Mutating a minibinder against the propanediol utilization protein PduM from Listeria

The target, PduM: MIEKLVKIIVQRLKLRAANKTSIAVSKMPRDPVAIFMESGTVRLTQVNKHFLERILSGNRAESLSIWFEKAAEYGVDIELELYDHGEPWLNYEILSQLDFPVFTSTGERLFYSSGRVICYGDSALIPSGSTLCKYKKQLITPLANEYLSKNNIAVRERQ
The starting binder, which was the first reference: GPRRPAVYALLFEAVADEWEEEDGEDASSASVAWFVSRVLDFALAHGDDEKYAKLLRLLDAAASGEEPDDDVDPDELEEIIDAILL

Folding the sequences together gives this model.
């Protein structure tokens, strides 16, 4: 009997995990519970610099901070989609502080790697077809460069 | 009841294991924890309703290693879970 209950729960979890909802940041509902109960992933679209700065402000009383805390409570994956390509306005400092995957308006996922030197192991964590964003003085080893090239990972410098 | 942490642990582990067994990938711990907590908290809050009381008896028996007194139809379990989650 417990085995049947567990299978029902897993089936419902998988349906939710497969369901993704996209919402423009201007249309985020004040109470997201209904969305979080049905969707395992919520993609926030039309993200601009101001919105990212609000996320990073650390104001825990802000409705935005409460919104993200509830997403975490429900185990919902949040994705951020920029209104454009983020150039030049999305700098490395902002990108490196975000806890959510960031995508350009055309669907290109942006990555960063902390540390002064990007080694092979760092590059191997990056999926094919992504873009690795680096700061000017950050170095990439020859082995890491070879991996990035072979796996179609673009490298873009951001201030 | 006195076995509620044991019920939570039972469900969490069983759900996570079944997910991983079916897909070969790890289940999201946060999603599993949320679903298990939602099911238990809702059933406890509505424990005066016989269908949720049945669910709680089933879970308490399982946590104790005992056979439940009631047989619960699989279709009834689906209805109960759907009512809790929606």
């Amino acid at each position: 009997m417990i085995e049947k209950l567990v299978k029902i729960i897993v089936q419902r979890l998988k349906l939710r995990a497969a369901n993704k909802t996209s919402i423009a940041v201007s249309k985020m509902p004040r109470d997201p519970v209904a969305i979080f109960m049905e969707s395992g992933t919520v993609r926030l679209t039309q993200v601009n610099k101001h919105f990212l700065e609000r996320i990073l402000s650390g104001n825990r009383a802000e409705s935005l901070s409460i919104w993200f805390e509830k997403a975490a409570e429900y185990g919902v994956d949040i994705e951020l989609e920029l209104y454009d390509h983020g150039e030049p306005w999305l700098n490395y400092e902002i990108l490196s502080q975000l806890d959510f995957p960031v995508f350009t308006s055309t669907g290109e996922r942006l990555f960063y790697s902390s540390g002064r030197v990007i080694c092979y192991g760092d590059s191997a964590l990056i999926p094919s077809g992504s873009t690795l964003c680096k700061y000017k003085k950050q170095l990439i080893t020859p082995l890491a460069n070879e991996y990035l090239s072979k796996n179609n990972i673009a490298v873009r410098e951001r201030q | 009841g006195p076995r509620r942490p044991a019920v939570y642990a039972l469900l969490f582990e069983a759900v996570a294991d079944e997910w991983e067994e079916e897909d070969g990938e790890d289940a999201s711990s946060a999603s599993v924890a949320w679903f298990v907590s939602r099911v238990l908290d809702f059933a406890l809050a509505h424990g005066d309703d016989e269908k949720y009381a049945k669910l709680l008896r089933l879970l308490d028996a399982a946590a104790s290693g005992e056979e439940p007194d009631d047989d619960v139809d699989p279709d009834e379990l689906e209805e109960i879970i759907d009512a809790i989650l929606l």

Every structure and every effect described here was computed by a prediction model, and none has been tested by experiment.

1. The first variant carried S28N + E78N. With these mutations, the binder was predicted to grip the target better. Binder residue 28 sits in the loop before helix 2, where S28 had only grazed the target's G75; N28 hydrogen-bonded to that glycine's backbone. On helix 4, E78 had rested against the target's I8, and N78 kept that contact while adding a hydrogen bond to the target's R12. The new polar contacts probably helped, though the two mutations weren't separated. Both went into the reference.

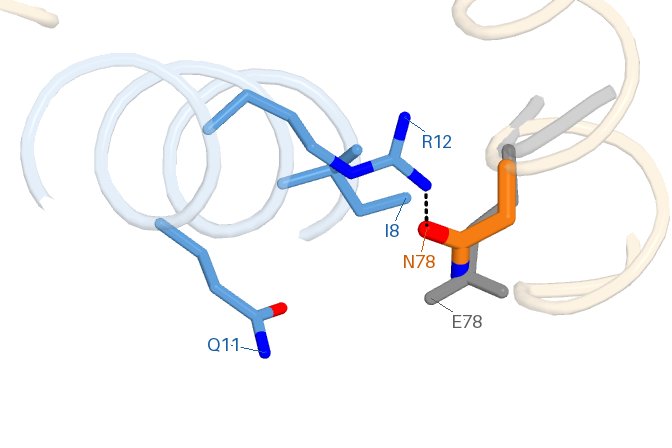
Close-up of E78N, with the old side chain in gray, the new one in orange and the target's I8, Q11 and R12 in blue. In every panel, a dashed line is a polar contact in that particular model; the text counts only contacts that most of the models share.

2. Next came L11K + D23E, both on helix 1. Following these mutations, the modelled complex was far less stable. L11 had sat against the target's I9, while K11 came only lightly near I2. D23 had formed a salt bridge with the target's K14, and E23 held no lasting contact. The whole binder shifted, and its A14, V15 and E18 lost oily contacts. A likely factor was lysine's charge replacing an oily side chain, but the pair can't be untangled. The reference stayed put.

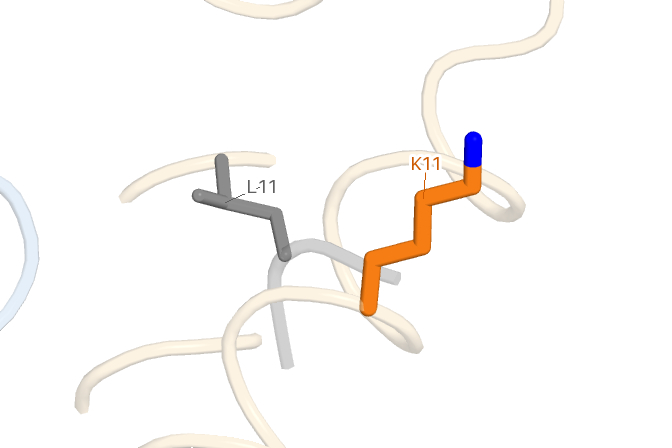
Close-up of L11K, with the old binder laid onto the new pose and no target residue close enough to be drawn.

3. The third variant was A14D + F35W, on helices 1 and 2. Its predicted binding call was greatly weakened relative to the reference. A14 had touched the target's V6, and F35 had covered I9, R12 and L13. The model no longer placed the variant reliably, so there were no new contacts to read. Putting a charge beside oily V6 may have contributed, but this pair alone couldn't say which mutation mattered more.

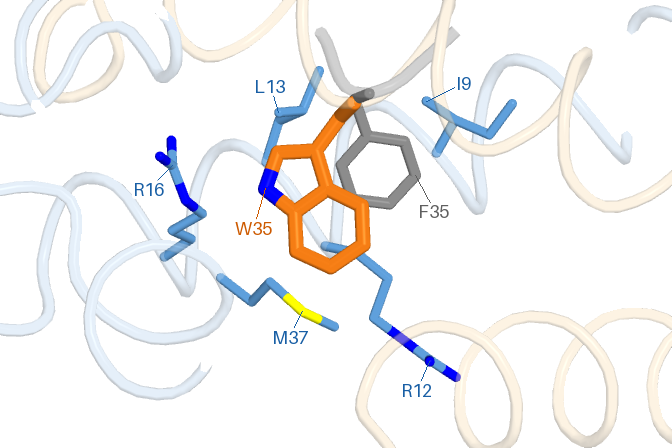
Close-up of F35W, with the variant laid onto the earlier design's pose, beside the target's I9, R12, L13, R16 and M37.

4. Then I81W, a single mutation on helix 4. With it, the binder was predicted to grip the target far worse. I81 had nestled against the target's L5 and I8; W81 met I9 and R12 instead. Elsewhere, the binder's L11 let go of I9, and A14 and V15 let go of V6. W34 and P68 picked up new contacts, but these evidently didn't compensate. Tryptophan's size was the probable problem.

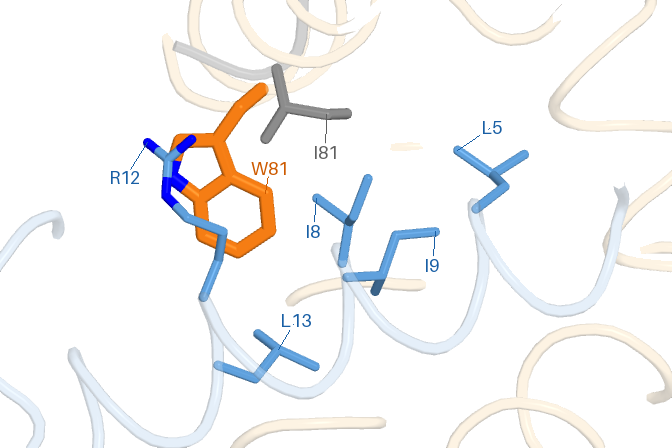
Close-up of I81W, beside the target's L5, I8, I9, R12 and L13.

5. The next variant changed helix 2 with S31W. Following this mutation, the complex was predicted to be far less stable. S31 had hydrogen-bonded to the target's R16 and to the backbone of G75. With W31, the model gave no dependable placement, so its contacts can't be described. Tryptophan is much bulkier than serine and lacks its hydroxyl, which probably cost the complex here.

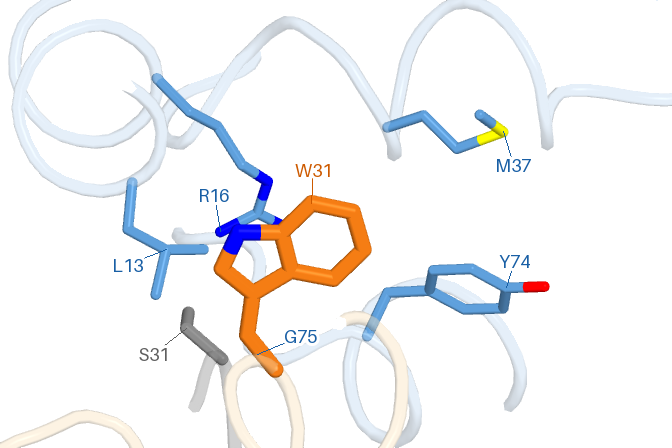
Close-up of S31W, beside the target's L13, R16, M37, Y74 and G75.

6. L77N was next, on helix 4. The predicted binding call was weakened relative to the reference, by a plain margin rather than a large one. L77 had spanned the target's K4, L5 and I8, whereas N77 kept only I8. The binder's L11 also lost I9, and F35 lost R12. Asparagine is polar and offers less oily surface, which likely explains at least part of the drop.

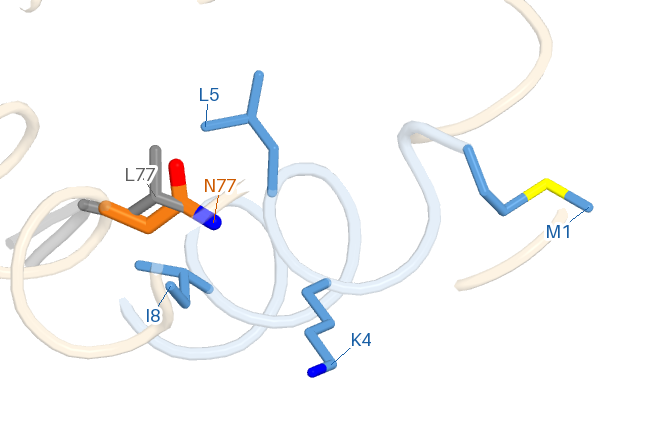
Close-up of L77N, beside the target's M1, K4, L5 and I8.

7. This variant paired V72E, in the loop before helix 4, with I81W. With both, the binder was predicted to grip the target far worse. Position 72 had no lasting target contact before or after. W81 again traded L5 and I8 for I9 and R12, the binder shifted, and its P74 and L77 lost the target's K4. I81W alone had already brought a large loss against this same reference, so bulk at 81 probably accounts for much of it; V72E's share is unknown.

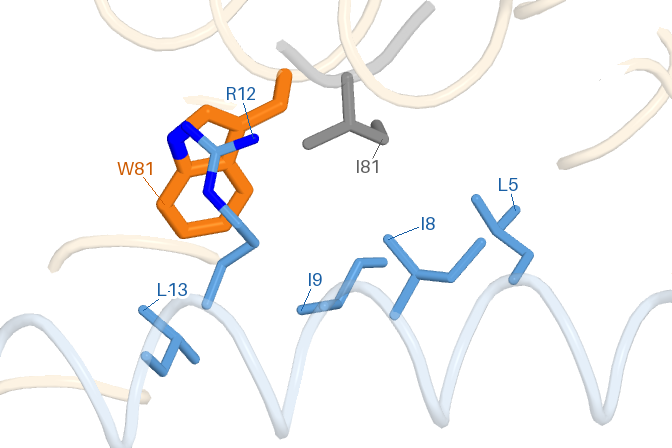
Close-up of I81W in the paired variant, beside the target's L5, I8, I9, R12 and L13.

8. F35W was now tried by itself. Following this mutation, the modelled complex was far less stable. F35 had rested on the target's I9, R12 and L13, and W35 touched L13 and R16 instead. The neighboring W34 also lost its contact with R16. Both side chains are aromatic, so the larger size of tryptophan is the likelier culprit.

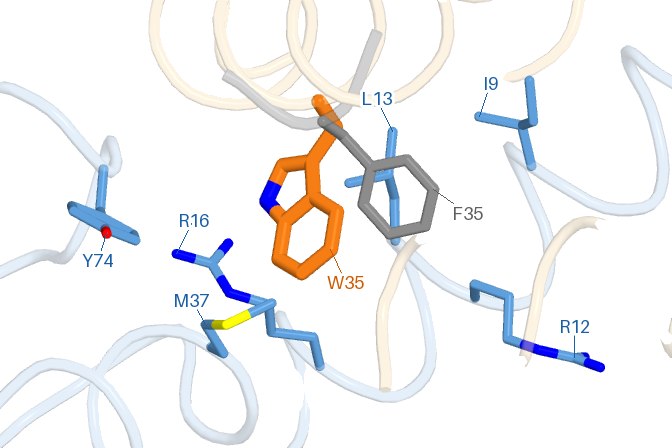
Close-up of F35W, beside the target's I9, R12, L13, R16, M37 and Y74.

9. P68S changed the loop between helices 3 and 4. The predicted binding call was improved relative to the reference. Neither P68 nor S68 held a lasting target contact, so the gain isn't explained directly. Elsewhere, N78 added a hydrogen bond from its backbone to the target's R12, and I81 came to rest on R12 too. Any benefit was presumably indirect. S68 was carried forward.

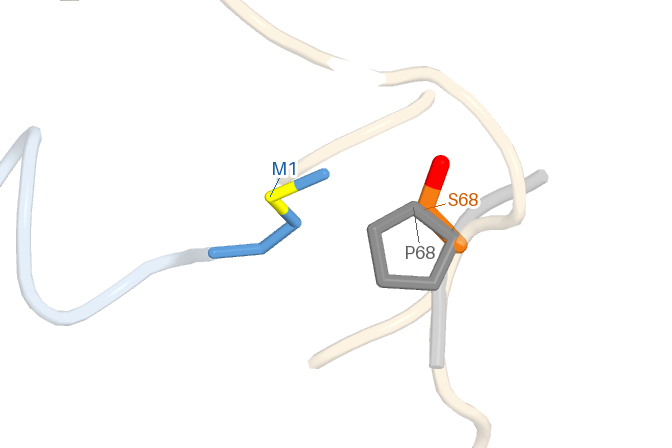
Close-up of P68S, beside the target's M1.

10. The next variant combined F35W with L59F on helix 3. With these mutations, the binder was predicted to grip the target far worse. W35 lost all lasting target contact. L59 had brushed I2 and L5, and F59 now lay against V6, I9, V10 and L13, but in a shifted pose. The binder's S31 lost its bond to the backbone of G75. Since F35W alone had done badly against the earlier reference, it probably hurt here as well; L59F can't be judged separately.

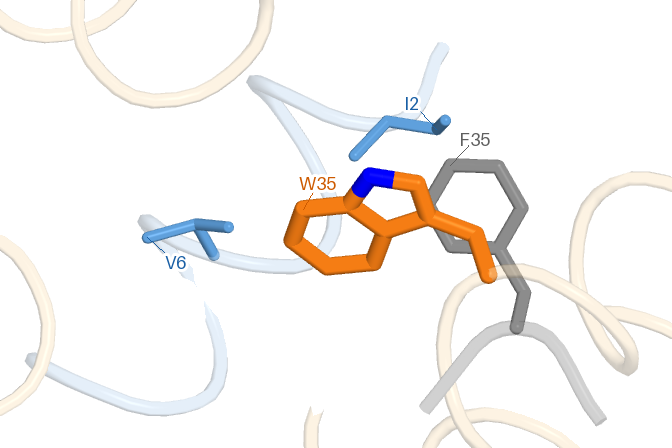
Close-up of F35W in the paired variant, with the old binder laid onto the new pose, beside the target's I2 and V6.

11. I81V made a smaller change on helix 4. Following this mutation, the complex was predicted to be less stable, by a plain margin. I81 had touched the target's L5 and R12; V81 touched I8 and R12. The backbone hydrogen bond from N78 to R12 also disappeared. Valine is slightly smaller than isoleucine, and that lost oily surface may have mattered.

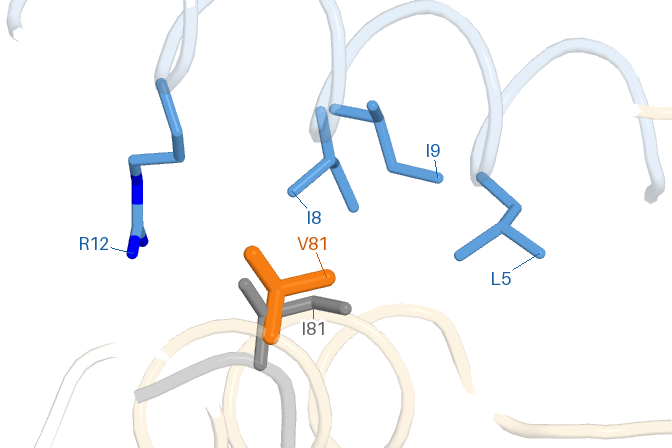
Close-up of I81V, beside the target's L5, I8, I9 and R12.

12. Then came E22M + A30V, on helices 1 and 2. The predicted binding call was greatly weakened relative to the reference. E22 had formed a salt bridge with the target's K14, and M22 only rested on K14 and V10. A30 had skimmed the 72 to 75 stretch of the target, while V30 settled against G75. N28 lost its bond to that glycine's backbone. Losing a negative charge opposite lysine probably hurt, but A30V wasn't isolated.

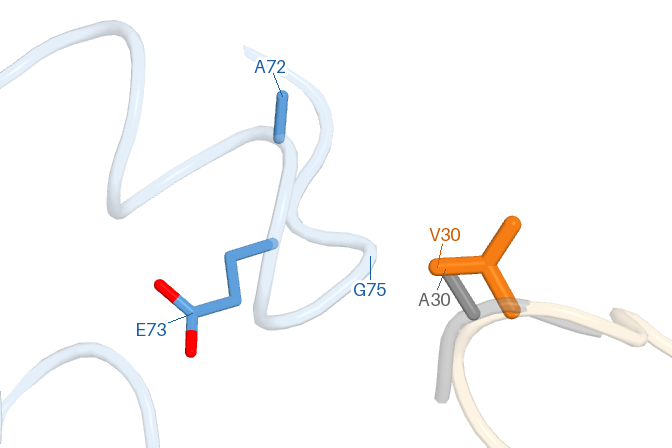
Close-up of A30V, beside the target's A72, E73 and G75.

13. E18D + R38Y followed, again on helices 1 and 2. With these mutations, the binder was predicted to grip the target far worse. E18 had lain along the target's V6, K7 and V10. D18 formed a salt bridge with R12 instead, while N78 lost both of its bonds to R12. R38 had touched M37, and Y38 touched nothing lasting. Aspartate's shorter side chain may have given up useful contact, though the mutations weren't separated.

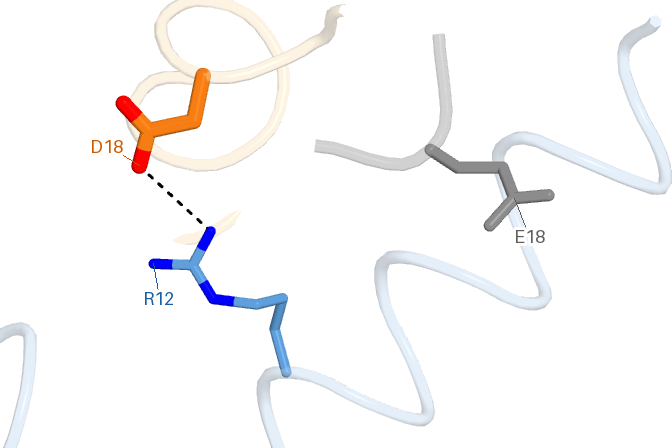
Close-up of E18D, with the old binder laid onto the new pose, beside the target's R12.

14. The next variant joined S31W to D82Q on helix 4. Following these mutations, the modelled complex was far less stable. S31 had bonded to the target's R16 and the backbone of G75, and D82 had formed a salt bridge with R12. The model couldn't settle on a placement for the variant. Neutral glutamine can't replace that salt bridge, but S31W had already failed alone in the prediction, so D82Q's part is uncertain.

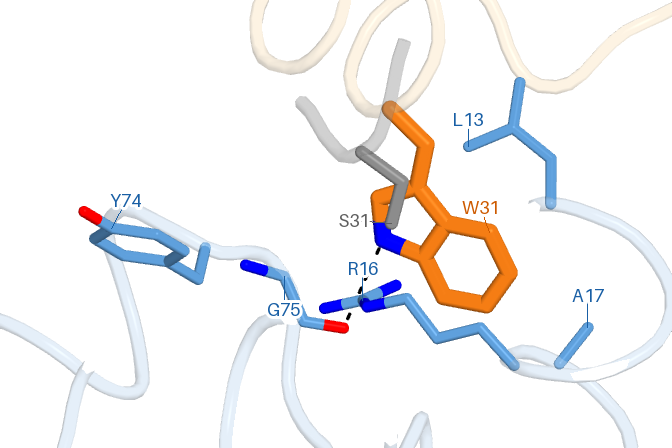
Close-up of S31W in the paired variant, beside the target's L13, R16, A17, Y74 and G75.

15. D23Y + S31R came next. The predicted binding call was greatly weakened relative to the reference. Y23 rested on the target's K14 but lost D23's salt bridge, and E22 lost its own with K14. R31 gained plenty: a salt bridge with D77, bonds to the backbones of G40 and G75, and contact with A17. It also sat near R16, and that crowding of positive charges may have counted against it. The pair wasn't split.

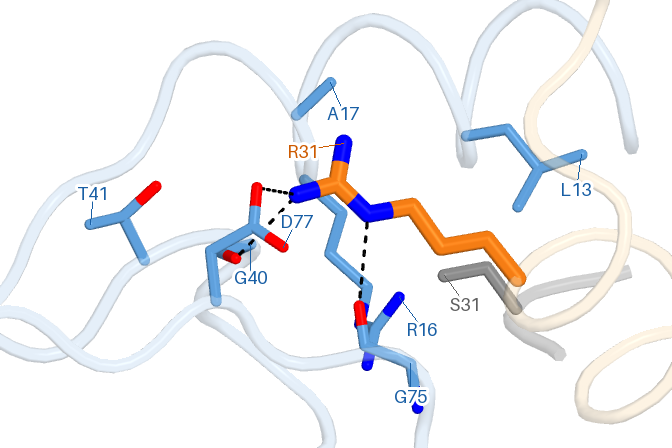
Close-up of S31R, beside the target's L13, R16, A17, G40, T41, G75 and D77.

16. This variant put L58I, on helix 3, together with I81V. With both, the binder was predicted to grip the target better. L58 had touched the target's M1, and I58 touched M1 and I2. V81 again met I8 and R12. I81V alone had been worse against this same reference, so adding L58I made the difference in this pairing, perhaps through the extra oily contact. Some other contacts were lost, including P74 with K4. Both mutations joined the reference.

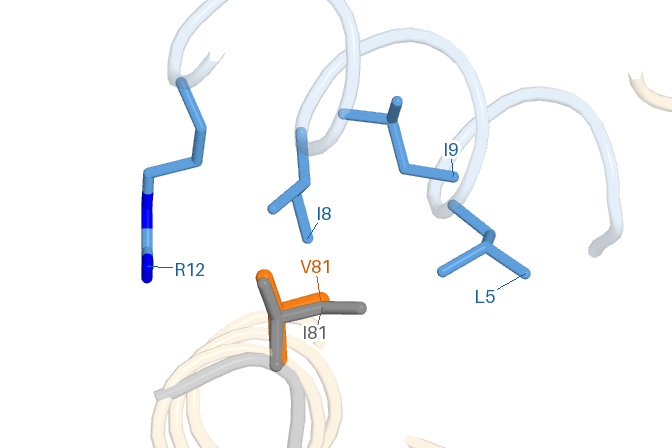
Close-up of I81V in the paired variant, beside the target's L5, I8, I9 and R12.

17. V15W + S31Y altered helices 1 and 2. Following these mutations, the complex was predicted to be far less stable. V15 had touched the target's V6 and I9, while W15 moved to R12, L13 and M37. S31 had bonded to R16 and the backbone of Y74; Y31 kept no lasting contact. The binder shifted, and A14 and E18 lost V6. Added bulk is a reasonable suspect, at either position or both.

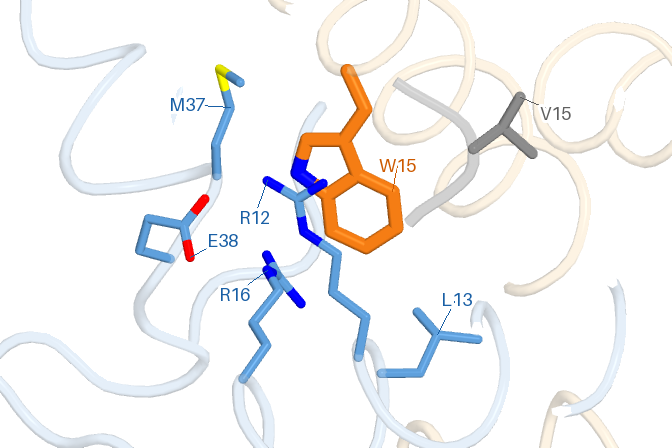
Close-up of V15W, with the old binder laid onto the new pose, beside the target's R12, L13, R16, M37 and E38.

18. F42V + L85E changed helices 2 and 4. The predicted binding call was greatly weakened relative to the reference. Position 42 had no lasting target contact with either residue. L85 had rested on the target's M37, and E85 lost it. The binder's E22, R38 and I58 also lost contacts. Replacing an oily side chain with a charged one probably hurt, but F42V can't be cleared.

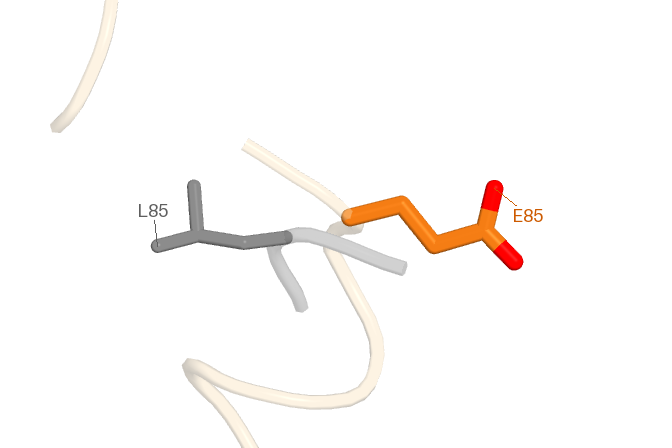
Close-up of L85E, with the old binder laid onto the new pose and no target residue close enough to be drawn.

The best design was therefore the reference set by the sixteenth variant, carrying S28N, L58I, P68S, E78N and I81V. It was predicted to bind far better than the start.

The final binder: GPRRPAVYALLFEAVADEWEEEDGEDANSASVAWFVSRVLDFALAHGDDEKYAKLLRILDAAASGEESDDDVDPDELNEIVDAILL

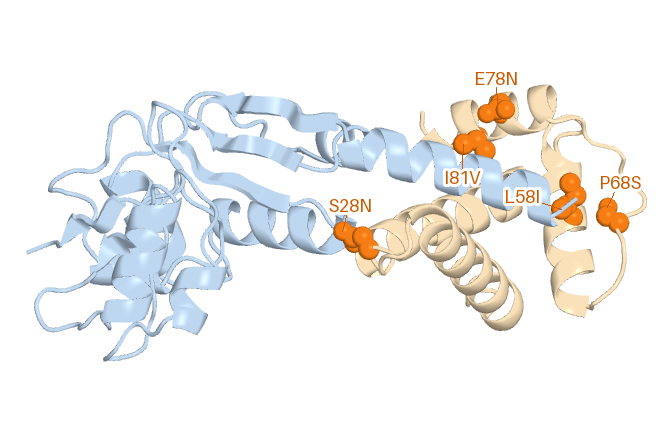
The whole final complex, with the target in pale blue, the binder in pale orange and the side chains that differ from the start as orange spheres.

What does this target want from a binder? Its main helix offers oily residues, including I2, V6, I8, I9 and L13, alongside basic K14, R12 and R16. The predictions favor meeting the oily part with modest, oily side chains: L11, A14, V15, I58, L77 and V81. F35 belongs there too, and tryptophan in its place was a large loss even alone. At 81, tryptophan also failed alone, while valine paid off only alongside I58.

Acidic E22, D23 and D82 suit the basic residues, though their replacements were only tested in pairs. Serine fits at 31: tryptophan lost heavily alone, and arginine and tyrosine did so in pairs. Asparagine at 28 and 78 adds hydrogen bonds, with the credit shared between them. S68 helped without touching the target, so contacts aren't the whole story. The predictions advise against extra bulk at 31, 35 and 81, against polar asparagine at 77 and, less certainly, against charge at 11, 14 and 85.